Side-chain chemistry at a nanobody interface with a DUF1257 protein

The target is a DUF1257 domain-containing protein from a Deltaproteobacteria bacterium, and the binder is a nanobody (VHH).

Target sequence: MSKIVTIQTEFRDGVVLKDTLESLGYRVEEEGENALSARKGRATLLTFRRRSSGTFETLVDIERSHNDTLDEIKQRYAMLKILEETEKAGFSCVKQEVDGERNLKLVVRKWQAA

Starting nanobody: QVQLQESGGGLVQAGDSLRLSCTTSGSVSSIYRTGWFRQAPGEEREFGASITRISIAKYADSVKGRFTISRDNAKNTVYLQMNSLKAEDTAVYYCAAVTGYVVLRLEDVDYWGQGTQVTVSS

Predicted starting complex, target first:
């Protein structure tokens, strides 16, 4: 029998959270600004709901979910928040590559209008 | 596979405004950065503006202050609002997209639209 638990996250930005999930291959459905569901394949469903504090909580089926999944989402969300701040500061990504550990690496430089 | 479809081009007078749209279909989740290039007759395509899925915009100096790029995530549509149009803005305007997070440069564009003509008469 499945057991659903609620996990608190530090995600505040629903736009970046949606972007994070989509970049990891999820199909995302929004219900207003306060809820997201994300599906991958036929079996994987993640649900995110915004709390009154402004952060999202996620509902996890602990028998069907892997801690690596949420960690991957957290890492990508953090990278996209950093990219956003870097671009606001006048830098842009000019190269991306995957290293031998399958990590995504981004090279950023000052933006120069051509 | 990604398809880009432009709309909104036409003939206008100098000083007028025009709004272009670019709708993305297909594997839309692979596209982080979308934007506009333009090509005047006898010239190379040049960058106009770009926007990320999180609405961070960048502009060429020649259009900064007059053009505004924006997006509607629910419709997978990017808009180019062109104000105070000049004869020199006459060109075919192309929607362009890249996969991944790299800045939108001519040599790195993965997907192009068919183009829409904008003609600004004196």
């Amino acid at each position: 029998m499945s057991k659903i638990v609620t996990i608190q996250t530090e995600f505040r930005d629903g736009v970046v959270l949606k972007d994070t999930l989509e970049s990891l291959g999820y199909r995302v459905e929004e219900e207003g600004e306060n809820a997201l569901s994300a599906r991958k394949g036929r079996a994987t469903l993640l649900t995110f709901r915004r709390r009154s504090s402004g952060t999202f909580e996620t509902l996890v089926d602990i028998e069907r979910s892997h801690n690596d999944t949420l960690d991957e989402i957290k890492q990508r969300y953090a990278m996209l928040k950093i990219l956003e701040e870097t671009e606001k500061a006048g830098f842009s990504c000019v190269k991306q590559e995957v290293d031998g550990e399958r990590n995504l690496k981004l090279v950023v430089r000052k933006w120069q209008a051509a | 596979q990604v398809q880009l479809q432009e709309s909104g081009g036409g003939l206008v007078q100098a000083g007028d405004s025009l709004r272009l749209s670019c709708t993305t279909s297909g594997s839309v989740s692979s596209i982080y950065r979308t934007g506009w290039f333009r090509q005047a007759p006898g010239e190379e395509r040049e960058f106009g503006a770009s926007i990320t899925r999180i609405s961070i915009a960048k502009y060429a100096d020649s259009v900064k202050g007059r053009f505004t790029i924006s997006r509607d995530n629910a419709k997978n549509t990017v808009y180019l609002q062109m104000n105070s149009l000049k004869a020199e803005d006459t060109a075919v305007y192309y929607c362009a997209a890249v996969t991944g997070y790299v800045v939108l440069r001519l040599e790195d564009v993965d997907y192009w639209g068919q183009g829409t003509q904008v003609t600004v008469s004196s």

The site combines a helical surface, including the target's D19, E22, L83 and E87, with a strand running from F91 to Q96 and the loop residue W111. Numbering is sequential along each chain and follows no antibody scheme. No binder here has been made or assayed, and all structures and outcomes are computed.

1. The first step changes two CDR3 residues, Y to L at position 101 and V to A at position 103. Y101 lies against the target's M79, L80, L83 and L104 and hydrogen bonds to Q96 through the backbone. V103 touches the target's S92 and W111 and pairs backbones with C93. As a result of these mutations, much predicted affinity is lost. No reliable pose emerges. Both side chains shrink, probably removing hydrophobic contact, but their effects cannot be separated here.

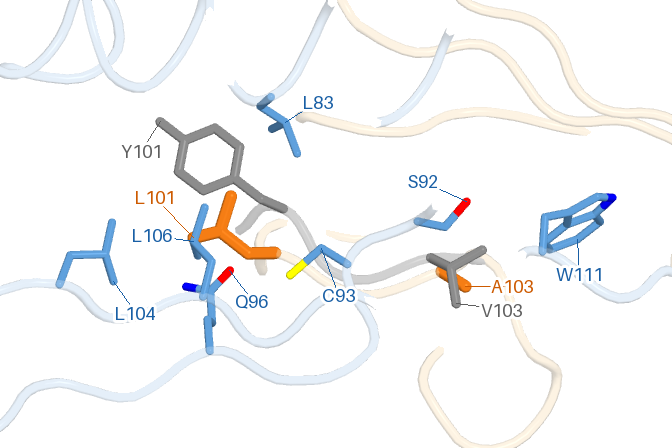
Y to L at position 101 and V to A at position 103, laid onto the earlier design's pose near target L83, C93 and W111, with old side chains gray, new ones orange and target residues blue. Each close-up shows one of several predicted models, with close polar atoms joined by dashes; the text goes by what most predictions agree on, which may be fewer bonds.

2. K to R at position 58 alters a CDR2 residue that hydrogen bonds to the target's S92 and rests on W111. The variant is predicted to bind better and becomes the best design so far. Arginine keeps those contacts and adds a salt bridge to E87, contact with G90, and hydrogen bonds to the E87 and F91 backbones. Its branched guanidinium group probably reaches more acceptors at once than lysine can.

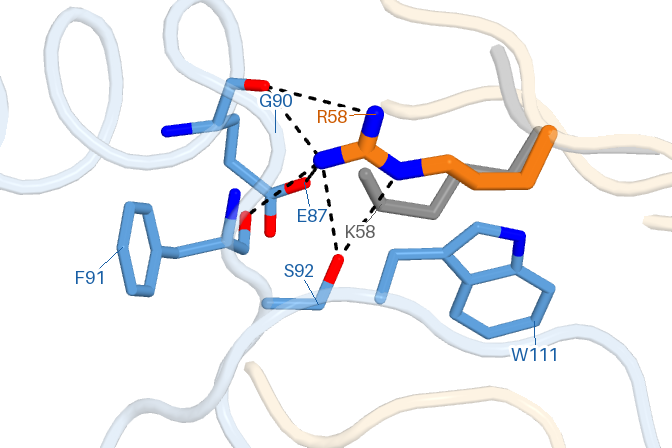
K to R at position 58, with target E87, G90, F91, S92 and W111.

3. Consider S to Y at position 29 with R to Y at position 33, in CDR1, where S29 touches the target's E22 and R33 forms a salt bridge with E87. The pair improves predicted binding and is carried forward. Y29 hydrogen bonds to E22 and lies against E22 and S23, while Y33 both hydrogen bonds to E87 and rests on it. The binder's T52 also reaches E87. Tyrosine plausibly suits these glutamates by offering a hydroxyl and a broad ring, though neither mutation is isolated.

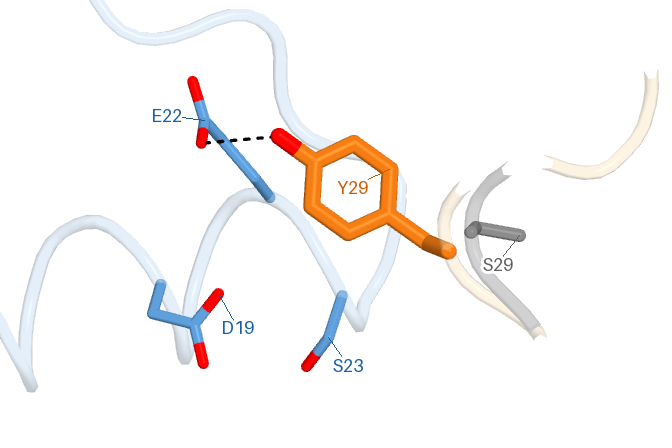
S to Y at position 29, with the old binder laid onto the new pose beside target D19, E22 and S23.

4. This step makes Y to L at position 101 alone, replacing the ring that contacts the target's M79, L80, L83 and L104. The computed verdict is a severely impaired binder. Its placement is uncertain, but the mutation is enough by itself to cause a large loss, suggesting that leucine is too small or wrongly shaped for this hydrophobic patch.

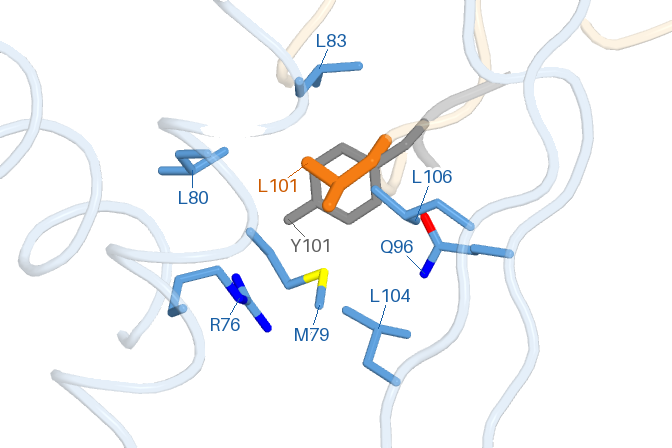
Y to L at position 101, with target M79, L80, L83, Q96 and L104.

5. With Y to W at position 101, on that same patch, the binder is predicted to hold the target less tightly. Tryptophan keeps the Q96 backbone bond and reaches the target's S23 and R76, but loses L104. The binder's Y29 also leaves S23. An aromatic ring apparently preserves the pose, although this larger one seems to fit less well.

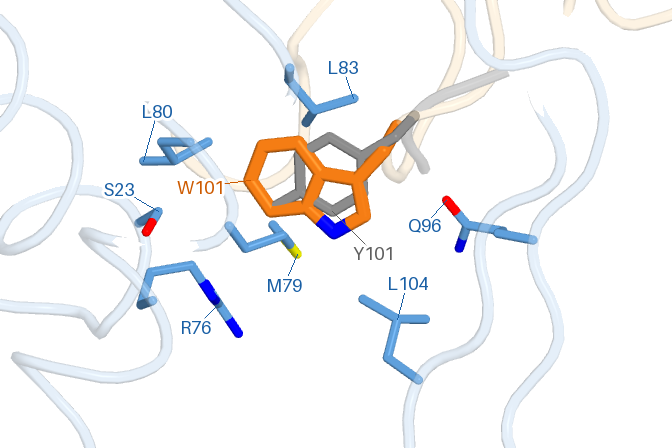
Y to W at position 101, with target S23, R76, M79, L80, L83 and L104.

6. Y to G at position 29 accompanies G to D at position 100. Y29 engages the target's E22 and S23, whereas G100 only grazes Q96. As a result, predicted affinity falls sharply. Glycine retains little of the tyrosine's contact, D100 settles against Q96, and the binder's I54 loses the target's V15 and D19. Either removing the ring or constraining CDR3 with a charged residue could be responsible.

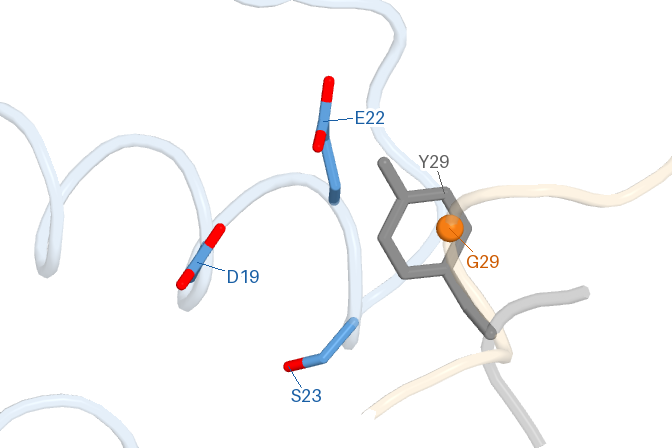
Y to G at position 29, with target D19, E22 and S23.

7. V to N at position 102 is paired with V to I at position 103. The two valines line the target's strand, V102 along V94, K95 and Q96, and V103 along S92 and C93. Modelled binding is judged far worse than that of the best design so far. I103 keeps the backbone pairing with C93, but N102 makes little contact, and the binder's Y101 loses L104 and its Q96 bond. Asparagine may be too polar here, although isoleucine could share the blame.

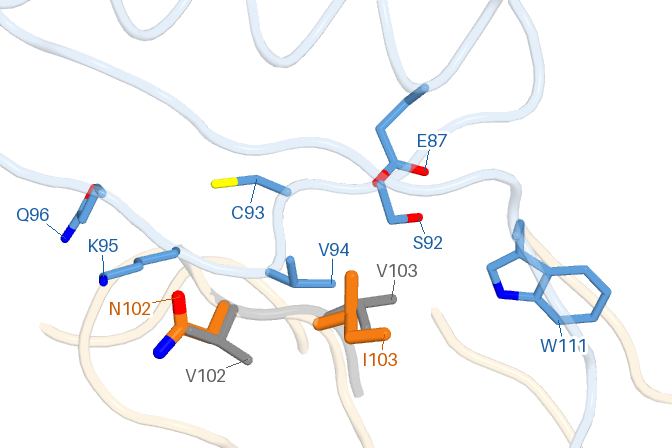
V to N at position 102 and V to I at position 103, with target S92 through Q96 and W111.

8. Consider R to K at position 58 with Y to L at position 101, replacing the arginine bonded to the target's E87 and F91 and the tyrosine on its hydrophobic patch. The combination greatly worsens predicted binding. No dependable pose results, in keeping with steps 2 and 4, which separately favor the original residues.

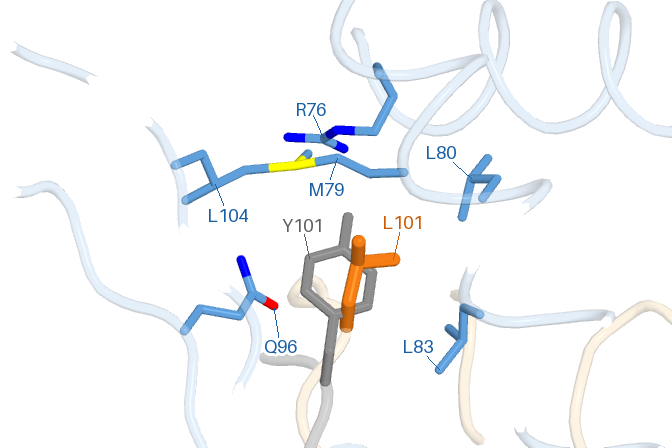
Y to L at position 101, with target R76, M79, L80, L83 and L104.

9. Y to R at position 32 replaces a CDR1 ring that rests on the target's L83. The predicted verdict is a much weaker binder. The model cannot place it with confidence. Despite the acidic residues nearby, a charged side chain is probably a poor substitute for a ring against leucine.

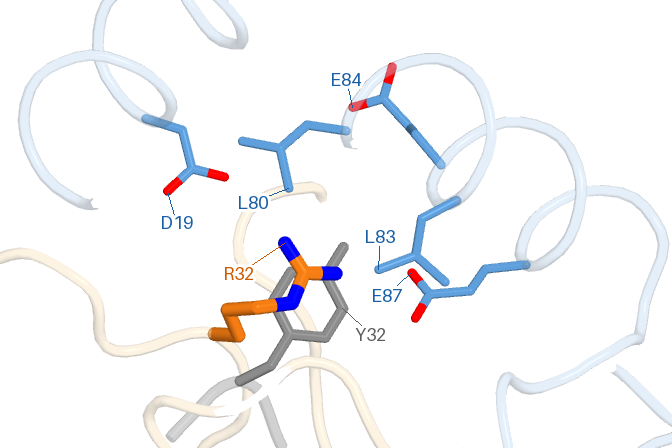
Y to R at position 32, with target D19, L80, L83, E84 and E87.

10. G to Q at position 100 and Y to F at position 101 alter the glycine skimming the target's Q96 and the tyrosine against M79, L80, L83 and L104. With both, the binder appears far less tightly bound in the prediction. No trustworthy pose is found. Phenylalanine lacks only the hydroxyl, while glutamine adds bulk and restricts the backbone, and either might matter.

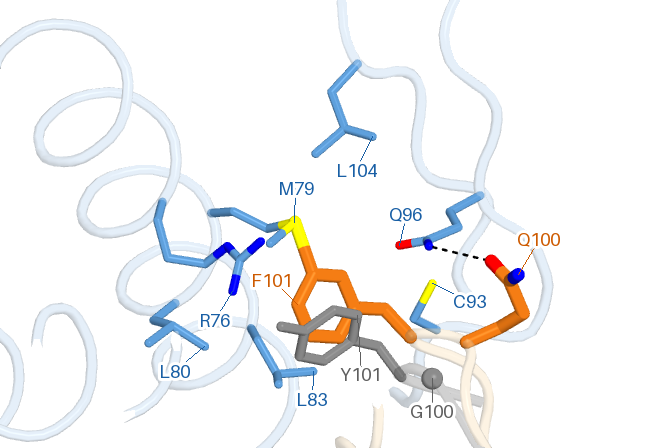
G to Q at position 100 and Y to F at position 101, with target M79, L83, Q96 and L104.

11. V to P at position 103 changes the residue that touches the target's S92 and pairs backbones with C93. As a result, predicted affinity declines. Proline still touches both, but the backbone bond disappears, most likely because proline has no amide hydrogen to donate. Its neighbours loosen too, with V102 losing the target's V94 and K95, and Y101 losing L104.

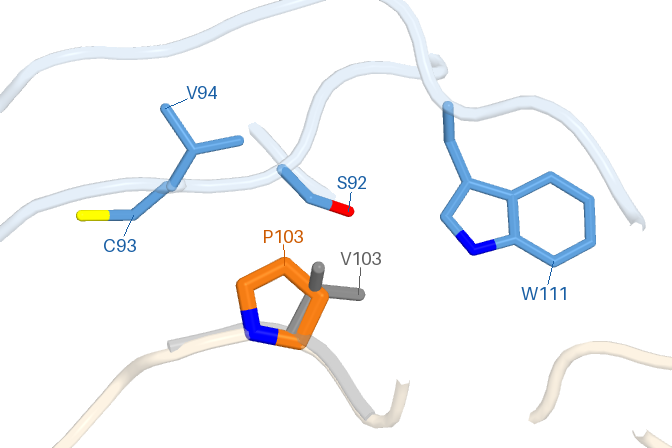
V to P at position 103, with target S92, C93, V94 and W111.

12. T to H at position 52 replaces a small CDR2 residue lying against the target's E87. The variant's computed binding is judged far worse. Without a credible pose the cause is uncertain, but histidine may crowd a glutamate already engaged by the binder's Y33 and R58.

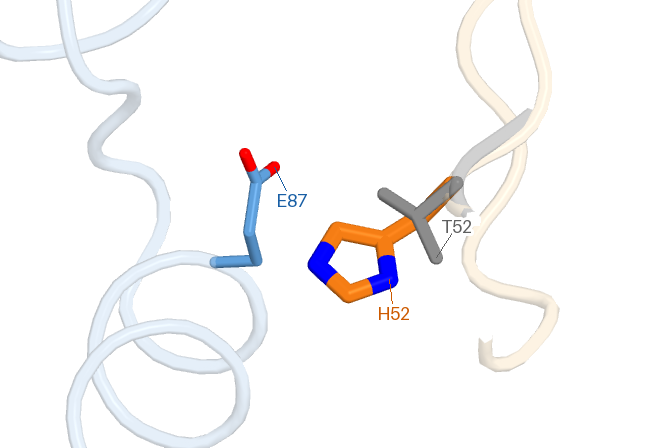
T to H at position 52, with target E87.

13. Consider Y to H at position 59 with V to M at position 103. Y59 only brushes the target's W111, while V103 sits on S92 and C93. Together the mutations improve predicted binding, and both are kept. H59 remains peripheral, whereas M103 preserves the C93 backbone bond and extends to V94 and W111. The longer, flexible methionine is the likelier contributor, though it is not tested alone.

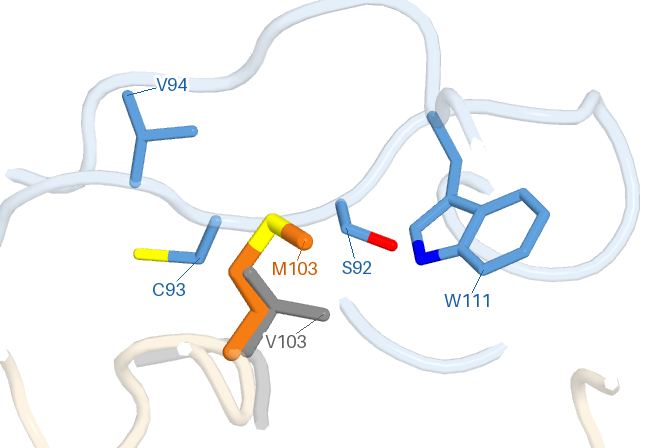
V to M at position 103, with target S92, C93, V94 and W111.

14. I to L at position 54 reshapes a CDR2 side chain that touches the target's D19 and E84. The predicted verdict is an improved binder, now the best design so far. Leucine keeps both contacts and adds V16 and L80, although the binder's Y101 gives up L80 and I56 gives up E84. Branching farther from the backbone probably lets it reach the hydrophobic surface between the helices.

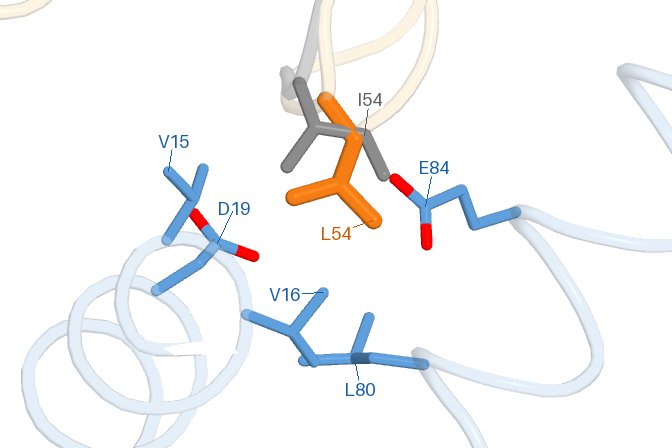
I to L at position 54, with target V15, V16, D19, L80 and E84.

15. With Y to L at position 32, replacing the ring on the target's L83, the binder is expected to bind much less tightly. Its pose is unresolved. Since arginine also fares badly here, the position seems to need tyrosine's shape or hydroxyl, with hydrophobicity alone insufficient.

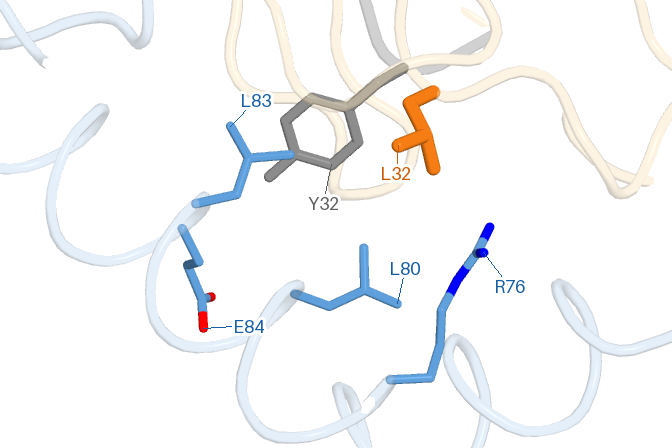
Y to L at position 32, with target R76, L80, L83 and E84.

16. Y to T at position 29 and Y to I at position 33 replace the tyrosines that hydrogen bond to the target's E22 and E87. As a result, predicted affinity drops steeply. T29 touches E22 without bonding to it, and I33 makes no lasting contact. The binder's Y32 picks up a hydrogen bond to E87, evidently without compensating. The shorter side chains probably lack the reach, though their shares of the loss are unknown.

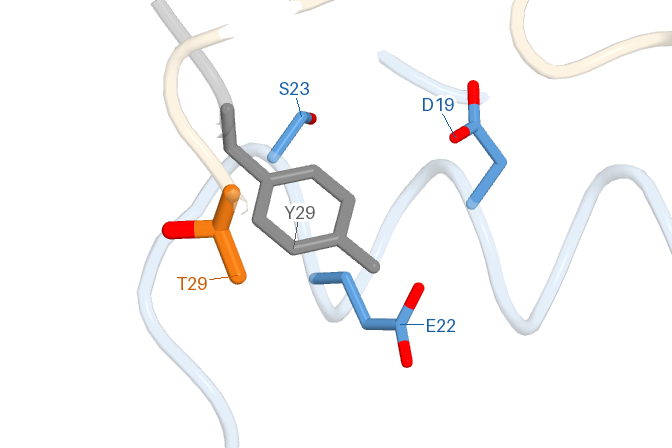
Y to T at position 29, with target D19, E22 and S23.

17. R to K at position 53 changes the CDR2 residue that forms a salt bridge with the target's D19. Its predicted binding is judged worse. Lysine bridges to both D19 and E22, but the binder's Y29 loses its E22 hydrogen bond and S23 contact, and L54 leaves L80. The added salt bridge may come at the expense of a better arrangement of its neighbours.

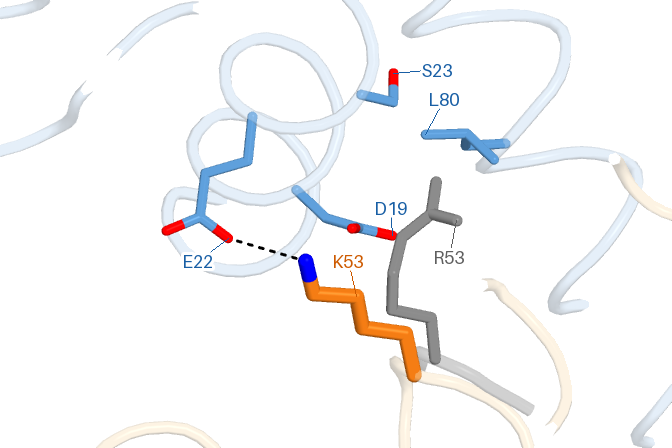
R to K at position 53, with target D19, E22, S23 and L80.

The best design overall comes from step 14 and carries Y29, Y33, L54, R58, H59 and M103. It is predicted to bind far better than the starting nanobody, with a confidently modelled interface.

Final nanobody: QVQLQESGGGLVQAGDSLRLSCTTSGSVYSIYYTGWFRQAPGEEREFGASITRLSIARHADSVKGRFTISRDNAKNTVYLQMNSLKAEDTAVYYCAAVTGYVMLRLEDVDYWGQGTQVTVSS

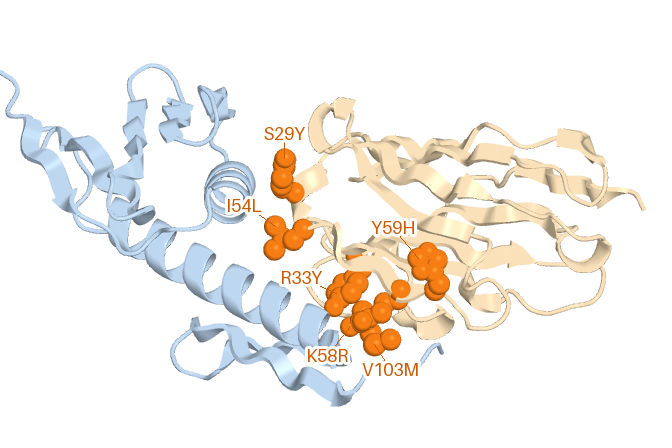
The final complex, with the target pale blue, the binder pale orange and side chains that differ from the start as orange spheres.

On the target's hydrophobic helical surface, the predictions favor tyrosines at binder positions 32 and 101, both against L83, and leucine at 54, reaching V16 and L80. For the surrounding acids, they favor arginine at 53 for D19 and at 58 for E87, the tyrosine pair at 29 and 33 for E22 and E87, and the small threonine at 52. Along the target's strand, they favor nonpolar residues, with valine at 102 and methionine at 103, whose backbone pairs with C93.

The predictions disfavor leucine or tryptophan at 101, leucine or arginine at 32, lysine for either arginine, histidine at 52 and proline at 103. Replacing G100, shrinking Y29 or Y33, and making position 102 polar also merit caution, although each is seen only alongside another mutation.